Side-chain replacements in a minibinder against a putative pre-16S rRNA nuclease

The target was a bacterial protein annotated as a putative pre-16S rRNA nuclease. Its binding site joined a stretch of strand and loop to the neighboring helices, offering both nonpolar and charged side chains. All structures and binding outcomes described here came from computation, and none was measured.

The target sequence was: MKYLGIDYGTRRLGLAVSGELDFSYPLAVIENTETLLSDIEKICKDNKIESIVIGESKDFAQNDNEIMTEVREFKAKLEESLGLPVHLHPEFLTSMEAERLQGSNSLNDASAAALILKSYLDTINNKNNNI

The starting binder, a helical protein of 86 residues, was: SNEEAFKQIEMYIAFLEERVNSGSISKEELHDDIFKLQKRFENKLDELKKSGKDIEEYKEIKKQYLYFLELSKKLMKKFEEVQKQQ

The binder's first helix lay against target F23, Y25 and P26 and reached S111, A114 and L115. Its second helix met target L21, D22, F23, K118 and D122. Each mutant was made from the best design so far, called the incumbent, and compared with it.

With Y12→Q/R40→L engineered into the binder, the target was predicted to find it a far looser partner. Binder Y12 had rested on target F23, while R40 had hydrogen-bonded to the backbone of target L21 and D22 and formed a salt bridge with D122. The mutant could not be placed reliably. It had given up both an aromatic ring and a charged hydrogen-bond donor, and this comparison could not divide the blame.

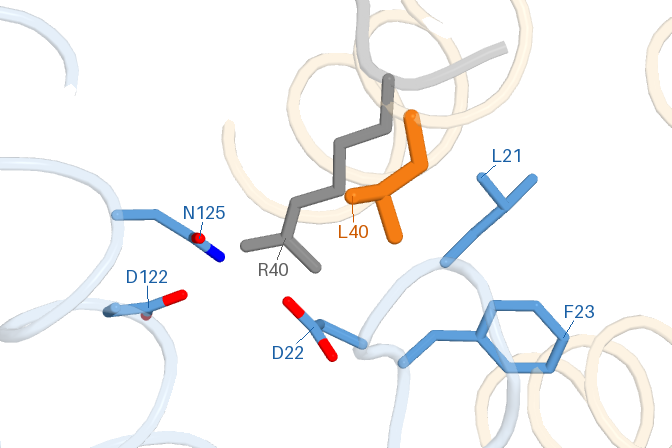
R40→L overlaid on the earlier pose near target L21, D22 and D122, with the old side chain gray, the new one orange and target residues blue. Here and below, any dashes link polar atoms that lie close in one sampled model; the discussion ignores those that don't recur across predictions.

Given Q8→D/Y67→F, the binder was predicted to bind better, and this mutant became the incumbent. Binder D8 kept the glutamine's contacts with target F23 and Y25 and added a hydrogen bond to Y25, a natural partner for a carboxylate. Position 67, in the third helix, made no lasting target contact with either ring. The hydrogen bond was a plausible cause, although neither replacement was tested alone.

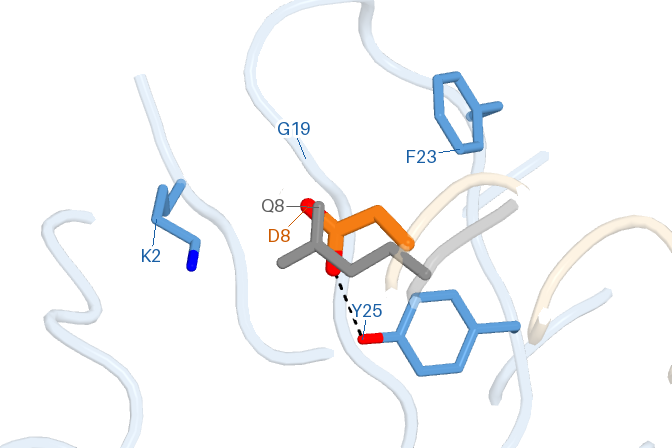
Q8→D with target K2, G19, F23 and Y25.

Carrying S24→A, the binder was predicted to bind about as before, so the incumbent stayed. This loop serine had only grazed target S104, and alanine made no persistent contact. The hydroxyl apparently contributed little.

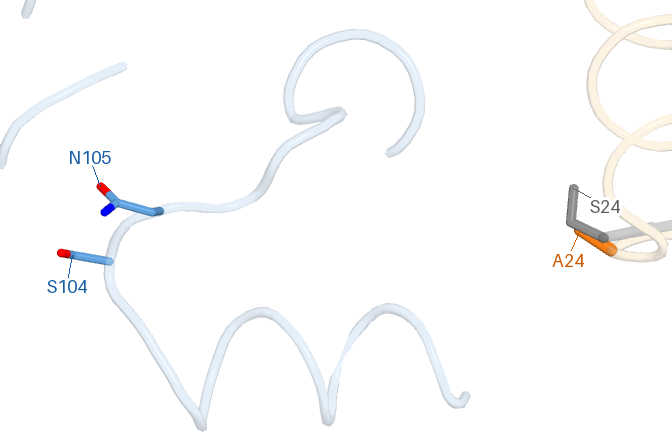
S24→A with target S104 and N105.

The E57→R mutant was expected roughly to equal the incumbent and was not kept. Reversing this third-helix charge created a salt bridge with target E20, and binder F41 and F68 came against target F23. However, binder D8 lost touch with F23, and R40 lost its hydrogen bond to the backbone of target D22. The gains and losses may have cancelled.

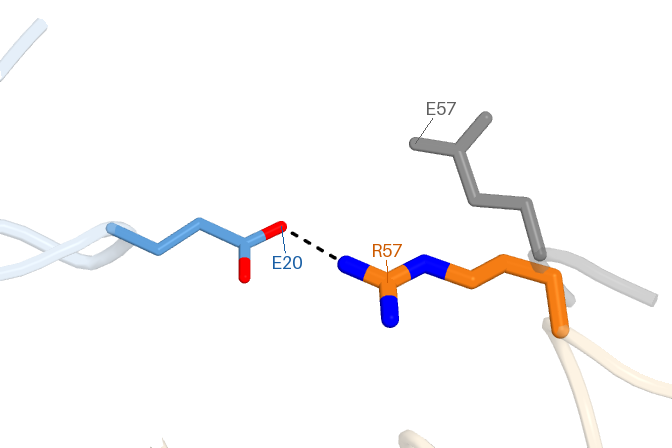
E57→R with target E20.

The replacements S22→W/E29→Y were predicted to make the binder a looser partner. Binder E29 had lain against target R100 and paired with its charge, whereas tyrosine found no stable contact. Binder W22 gained a backbone hydrogen bond to R100, but the pose shifted, and binder D8 and K44 left target F23 and L21, respectively. Either the lost ion pair or the added bulk could have been responsible.

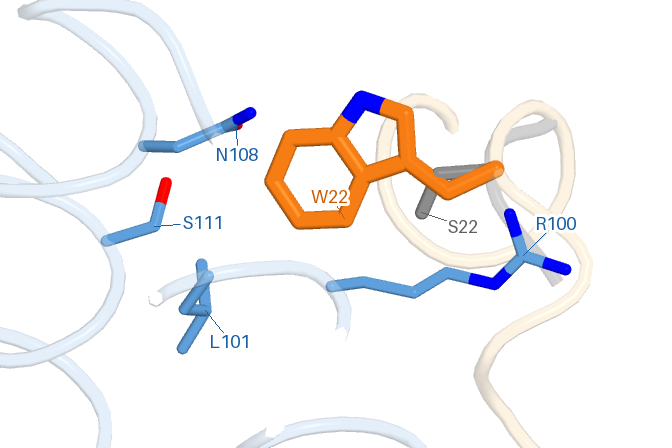
S22→W near target R100, L101, N108 and S111, with the old binder overlaid on the new pose.

With M11→W, the binder was predicted to bind worse. Tryptophan still lay against target Y25, as methionine had, but binder D8 lost contact with target F23 and binder K44 with target L21. The large, rigid ring probably fitted this spot less well than a slender, flexible chain.

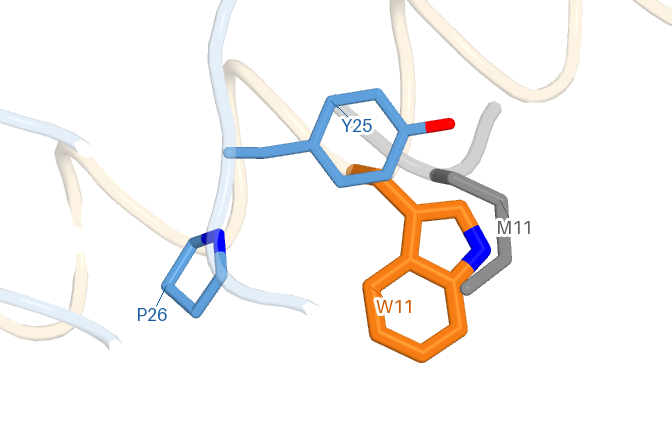
M11→W with target Y25 and P26.

Bearing R40→F, the binder was computed to bind far less readily. Phenylalanine still touched target L21 but could reproduce neither the arginine's backbone hydrogen bonds nor its salt bridge with target D122. The binder shifted, making new contacts with target S24, L115 and K118, while binder K36 also parted from D122. Nonpolar contact seemed a poor substitute for the polar network around R40.

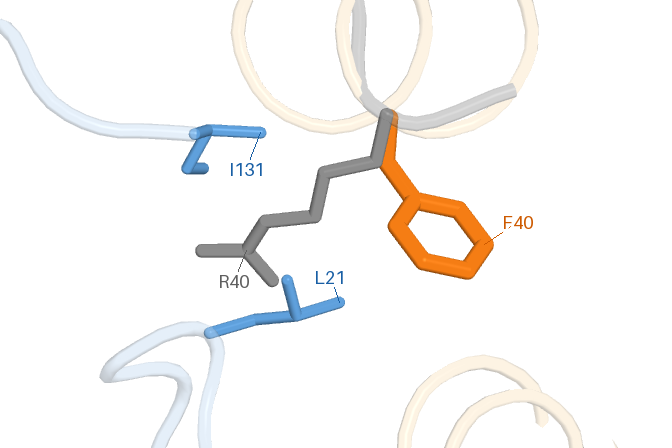
R40→F near target L21 and I131, with the old binder overlaid on the new pose.

Given E18→A/S26→R, the mutant was expected to be about level with the incumbent, which was retained. Binder E18 had merely brushed target N108 and S111, and neither new side chain engaged the target. Elsewhere, binder E4 gained a salt bridge with target K2, and binder K44 left target L21. Both replaced positions appeared peripheral.

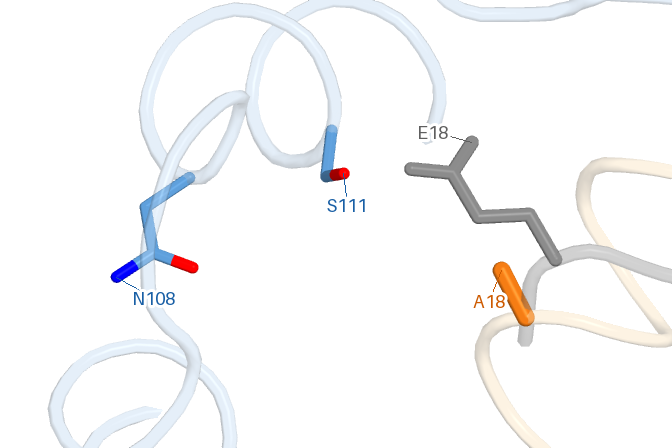
E18→A with target N108 and S111.

Engineered in alone, R40→L gave a far looser predicted partner, with no dependable pose. Leucine, like phenylalanine, had no side-chain donor for the backbone of target L21 and D22 and no charge for D122. This replacement was therefore enough to account for a large loss like that of Y12→Q/R40→L, leaving the effect of Y12→Q unknown.

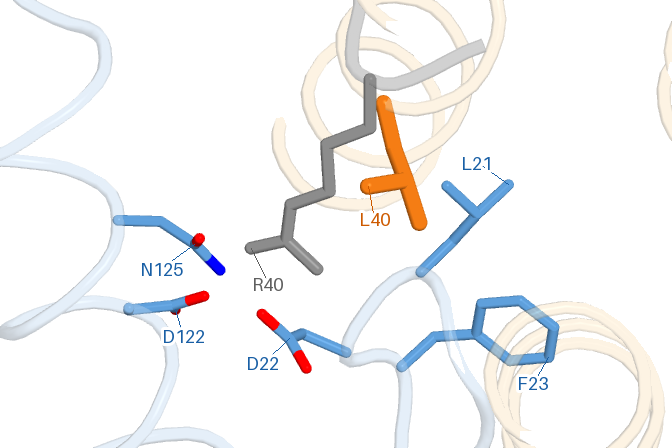
R40→L overlaid on the earlier pose near target L21, D22, F23 and D122.

The binder with R19→K was predicted to bind far worse, and the model did not settle on a pose. Binder R19, in the first helix, had made only glancing contact with target L115, and lysine preserved its charge. The contacts did not explain so large an effect.

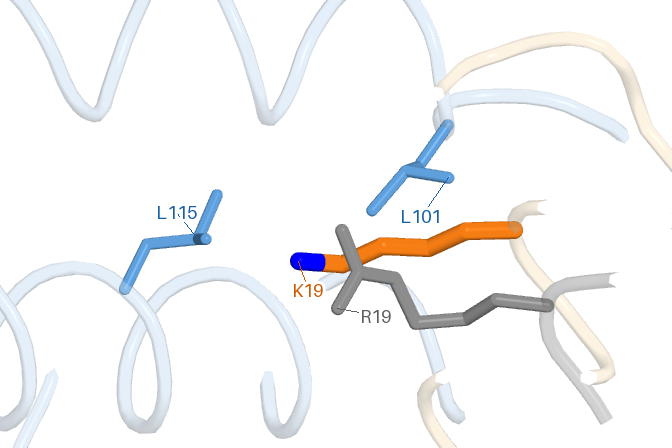
R19→K with target L101 and L115.

With D33→E, the modelled binder bound less readily. Both acids formed a salt bridge from the second helix to target K118, but in the mutant binder K44 no longer touched target L21. The extra methylene may have upset the spacing, so that keeping the ion pair was not sufficient.

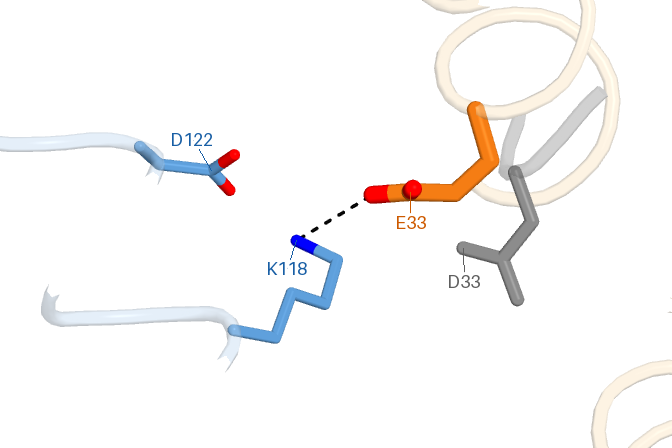
D33→E with target K118 and D122.

The M11→Q/K36→Y mutant was expected to fall far short of the incumbent, and its placement was uncertain. Binder M11 had covered target Y25, and binder K36 had paired with target D122 despite the nearby positive charge of K118. Making the former polar and the latter uncharged could each have been costly, but the effects were not separated.

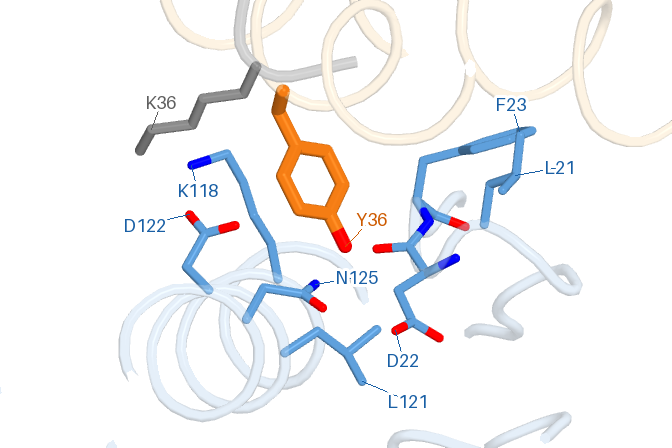
K36→Y overlaid on the earlier pose near target K118, L121, D122 and N125.

Introducing M11→L was predicted to yield a looser partner. Leucine maintained contact with target Y25, but the pose moved, and target F23 exchanged binder D8 for binder F41. Together with the tryptophan result, this suggested that hydrophobicity was not enough at position 11 and that methionine's unbranched shape mattered.

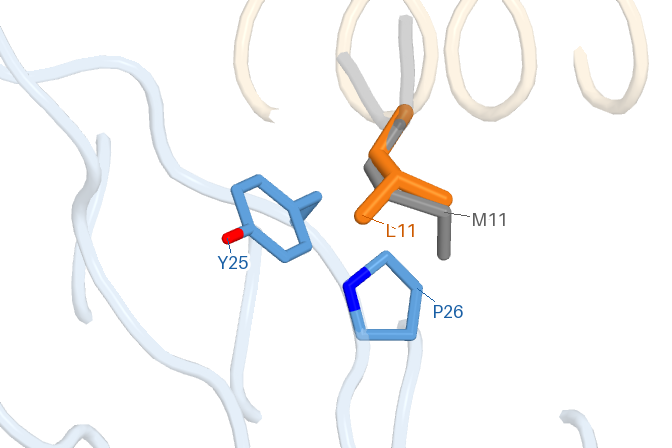
M11→L with target Y25 and P26.

Given F15→H, the binder was expected to bind far worse, and no credible pose emerged. Binder F15 had sat among target Y25, P26, S111, A114 and L115, spanning strand and helix. Histidine's smaller, polar ring presumably filled this largely nonpolar patch poorly and was harder to strip of water.

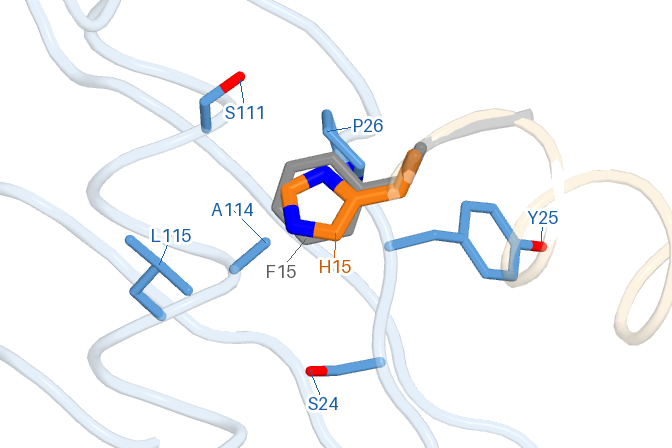
F15→H overlaid on the earlier pose near target Y25, P26, S111, A114 and L115.

Carrying Q38→M, the binder was computed to bind much as before, and the replacement was dropped. Although position 38 belonged to the second helix, neither side chain there held any steady contact with the target, so the added hydrophobicity had no evident partner.

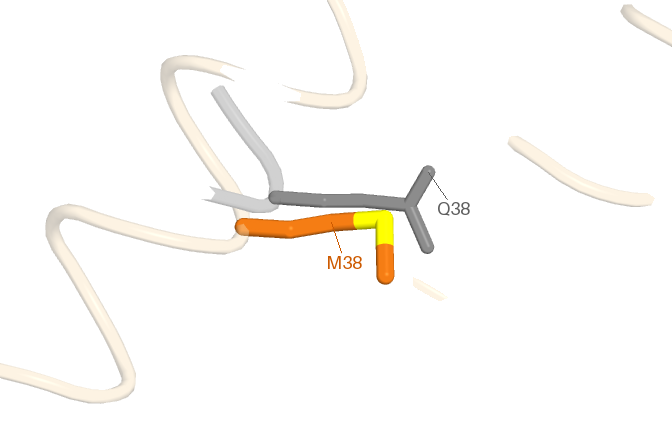
Q38→M, with no target residue near enough to be drawn.

With K36→R, the mutant was expected roughly to match the incumbent, which again stayed. Arginine preserved the salt bridge with target D122 and lay more closely against it, but remained near the like charge of target K118. Binder F41 and F68 gained contact with target F23 as binder D8 lost it. Either basic residue seemed to serve at position 36.

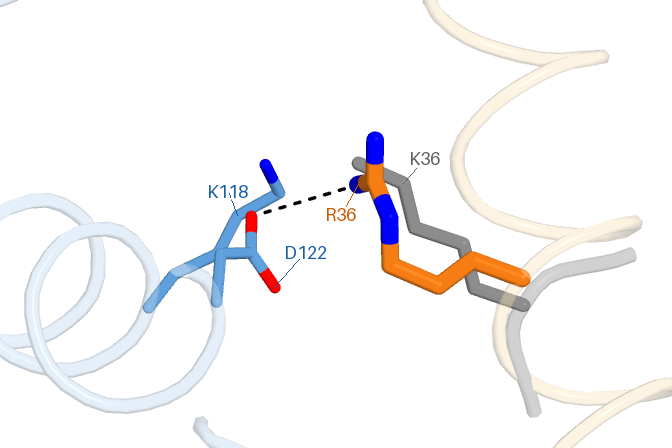
K36→R with target K118 and D122.

The target was predicted to find the D8→K/S22→N mutant a far looser partner, and the complex had no well-defined arrangement. Binder S22 had made no regular target contact, whereas D8 had touched target F23 and hydrogen-bonded to Y25. A long, positive side chain near target K2 was the likelier culprit, though S22→N could not be excluded.

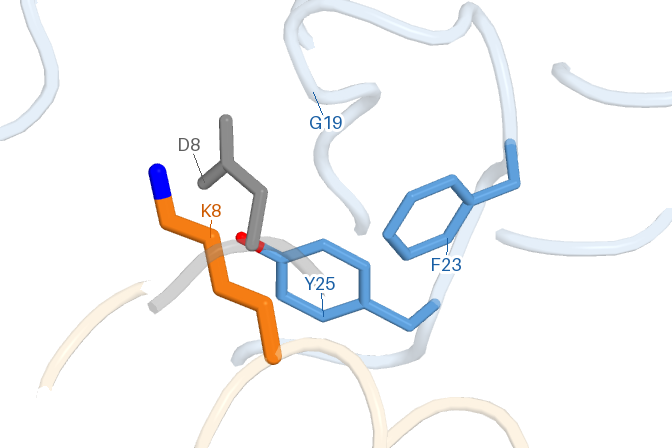
D8→K with target G19, F23 and Y25.

Given L45→I, the binder was predicted to bind far better, and this mutant became the incumbent. Neither leucine nor isoleucine at this second-helix position made a sustained target contact, so direct contacts did not explain the gain. The change in branching may have adjusted how the binder's own helices fitted together, but that remained conjecture.

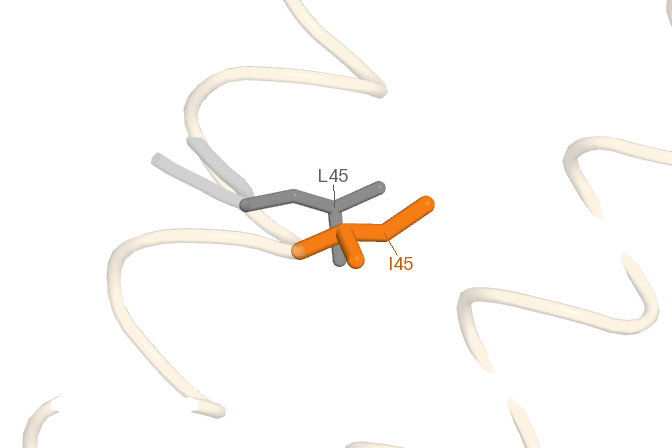
L45→I, with no target residue near enough to be drawn.

Bearing D8→Y, the binder was computed to bind far less readily and could not be placed with confidence. In the incumbent, binder D8 formed a salt bridge with target K2, hydrogen-bonded to Y25 and nestled against G19 and F23. Tyrosine removed the charge and was probably too bulky for a space that had accepted glutamine and aspartate.

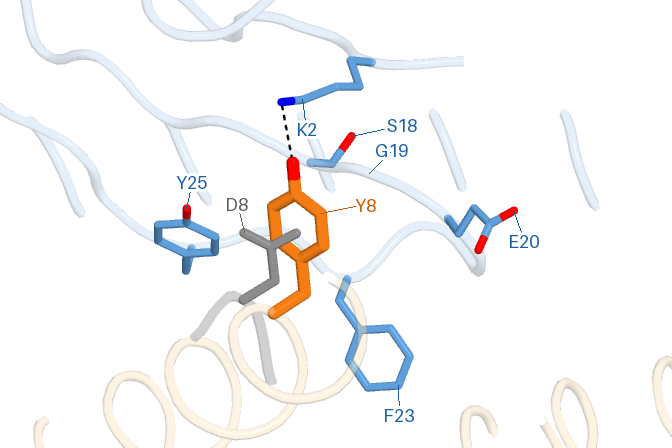
D8→Y with target K2, G19, F23 and Y25.

The best design overall carried Q8→D/Y67→F/L45→I. It had a confidently modelled interface and was predicted to bind far better than the starting binder.

Its sequence was: SNEEAFKDIEMYIAFLEERVNSGSISKEELHDDIFKLQKRFENKIDELKKSGKDIEEYKEIKKQYLFFLELSKKLMKKFEEVQKQQ

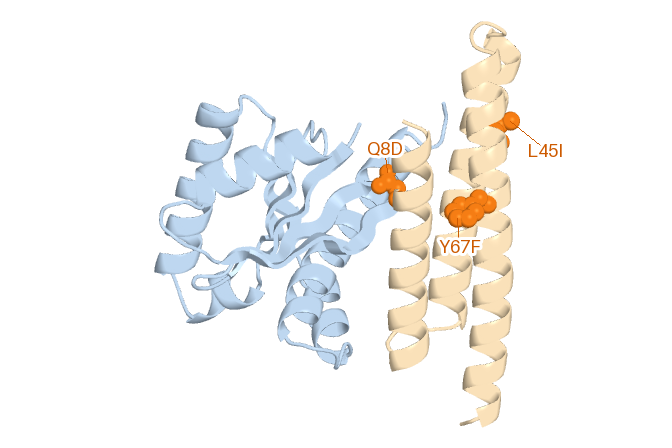
The final complex, with the target pale blue, the binder pale orange and the side chains that differ from the start shown as orange spheres.

For this target, the predictions favored a closely fitted nonpolar surface supported by specific polar contacts. On the binder's first helix, they favored phenylalanine at 15 for the patch around target P26, A114 and L115, flexible methionine at 11 against target Y25, and a small acid at 8 beside target K2 and Y25. On the second helix, they favored arginine at 40 for the target's L21 and D22 backbone and D122, lysine or arginine at 36 for D122, and aspartate at 33 for target K118. Binder Y12 and L37 covered target F23, and binder F41 and K44 covered target L21, although none was varied alone. Away from the interface, isoleucine was preferred at 45 for reasons the contacts did not reveal.

The predictions argued against nonpolar residues at binder position 40, a polar ring at 15, branched or bulky residues at 11, and a large ring or probably a positive charge at 8. Even the conservative replacements R19→K and D33→E were disfavored, while changes at the peripheral positions 18, 24, 26, 38 and 57 offered no clear predicted benefit.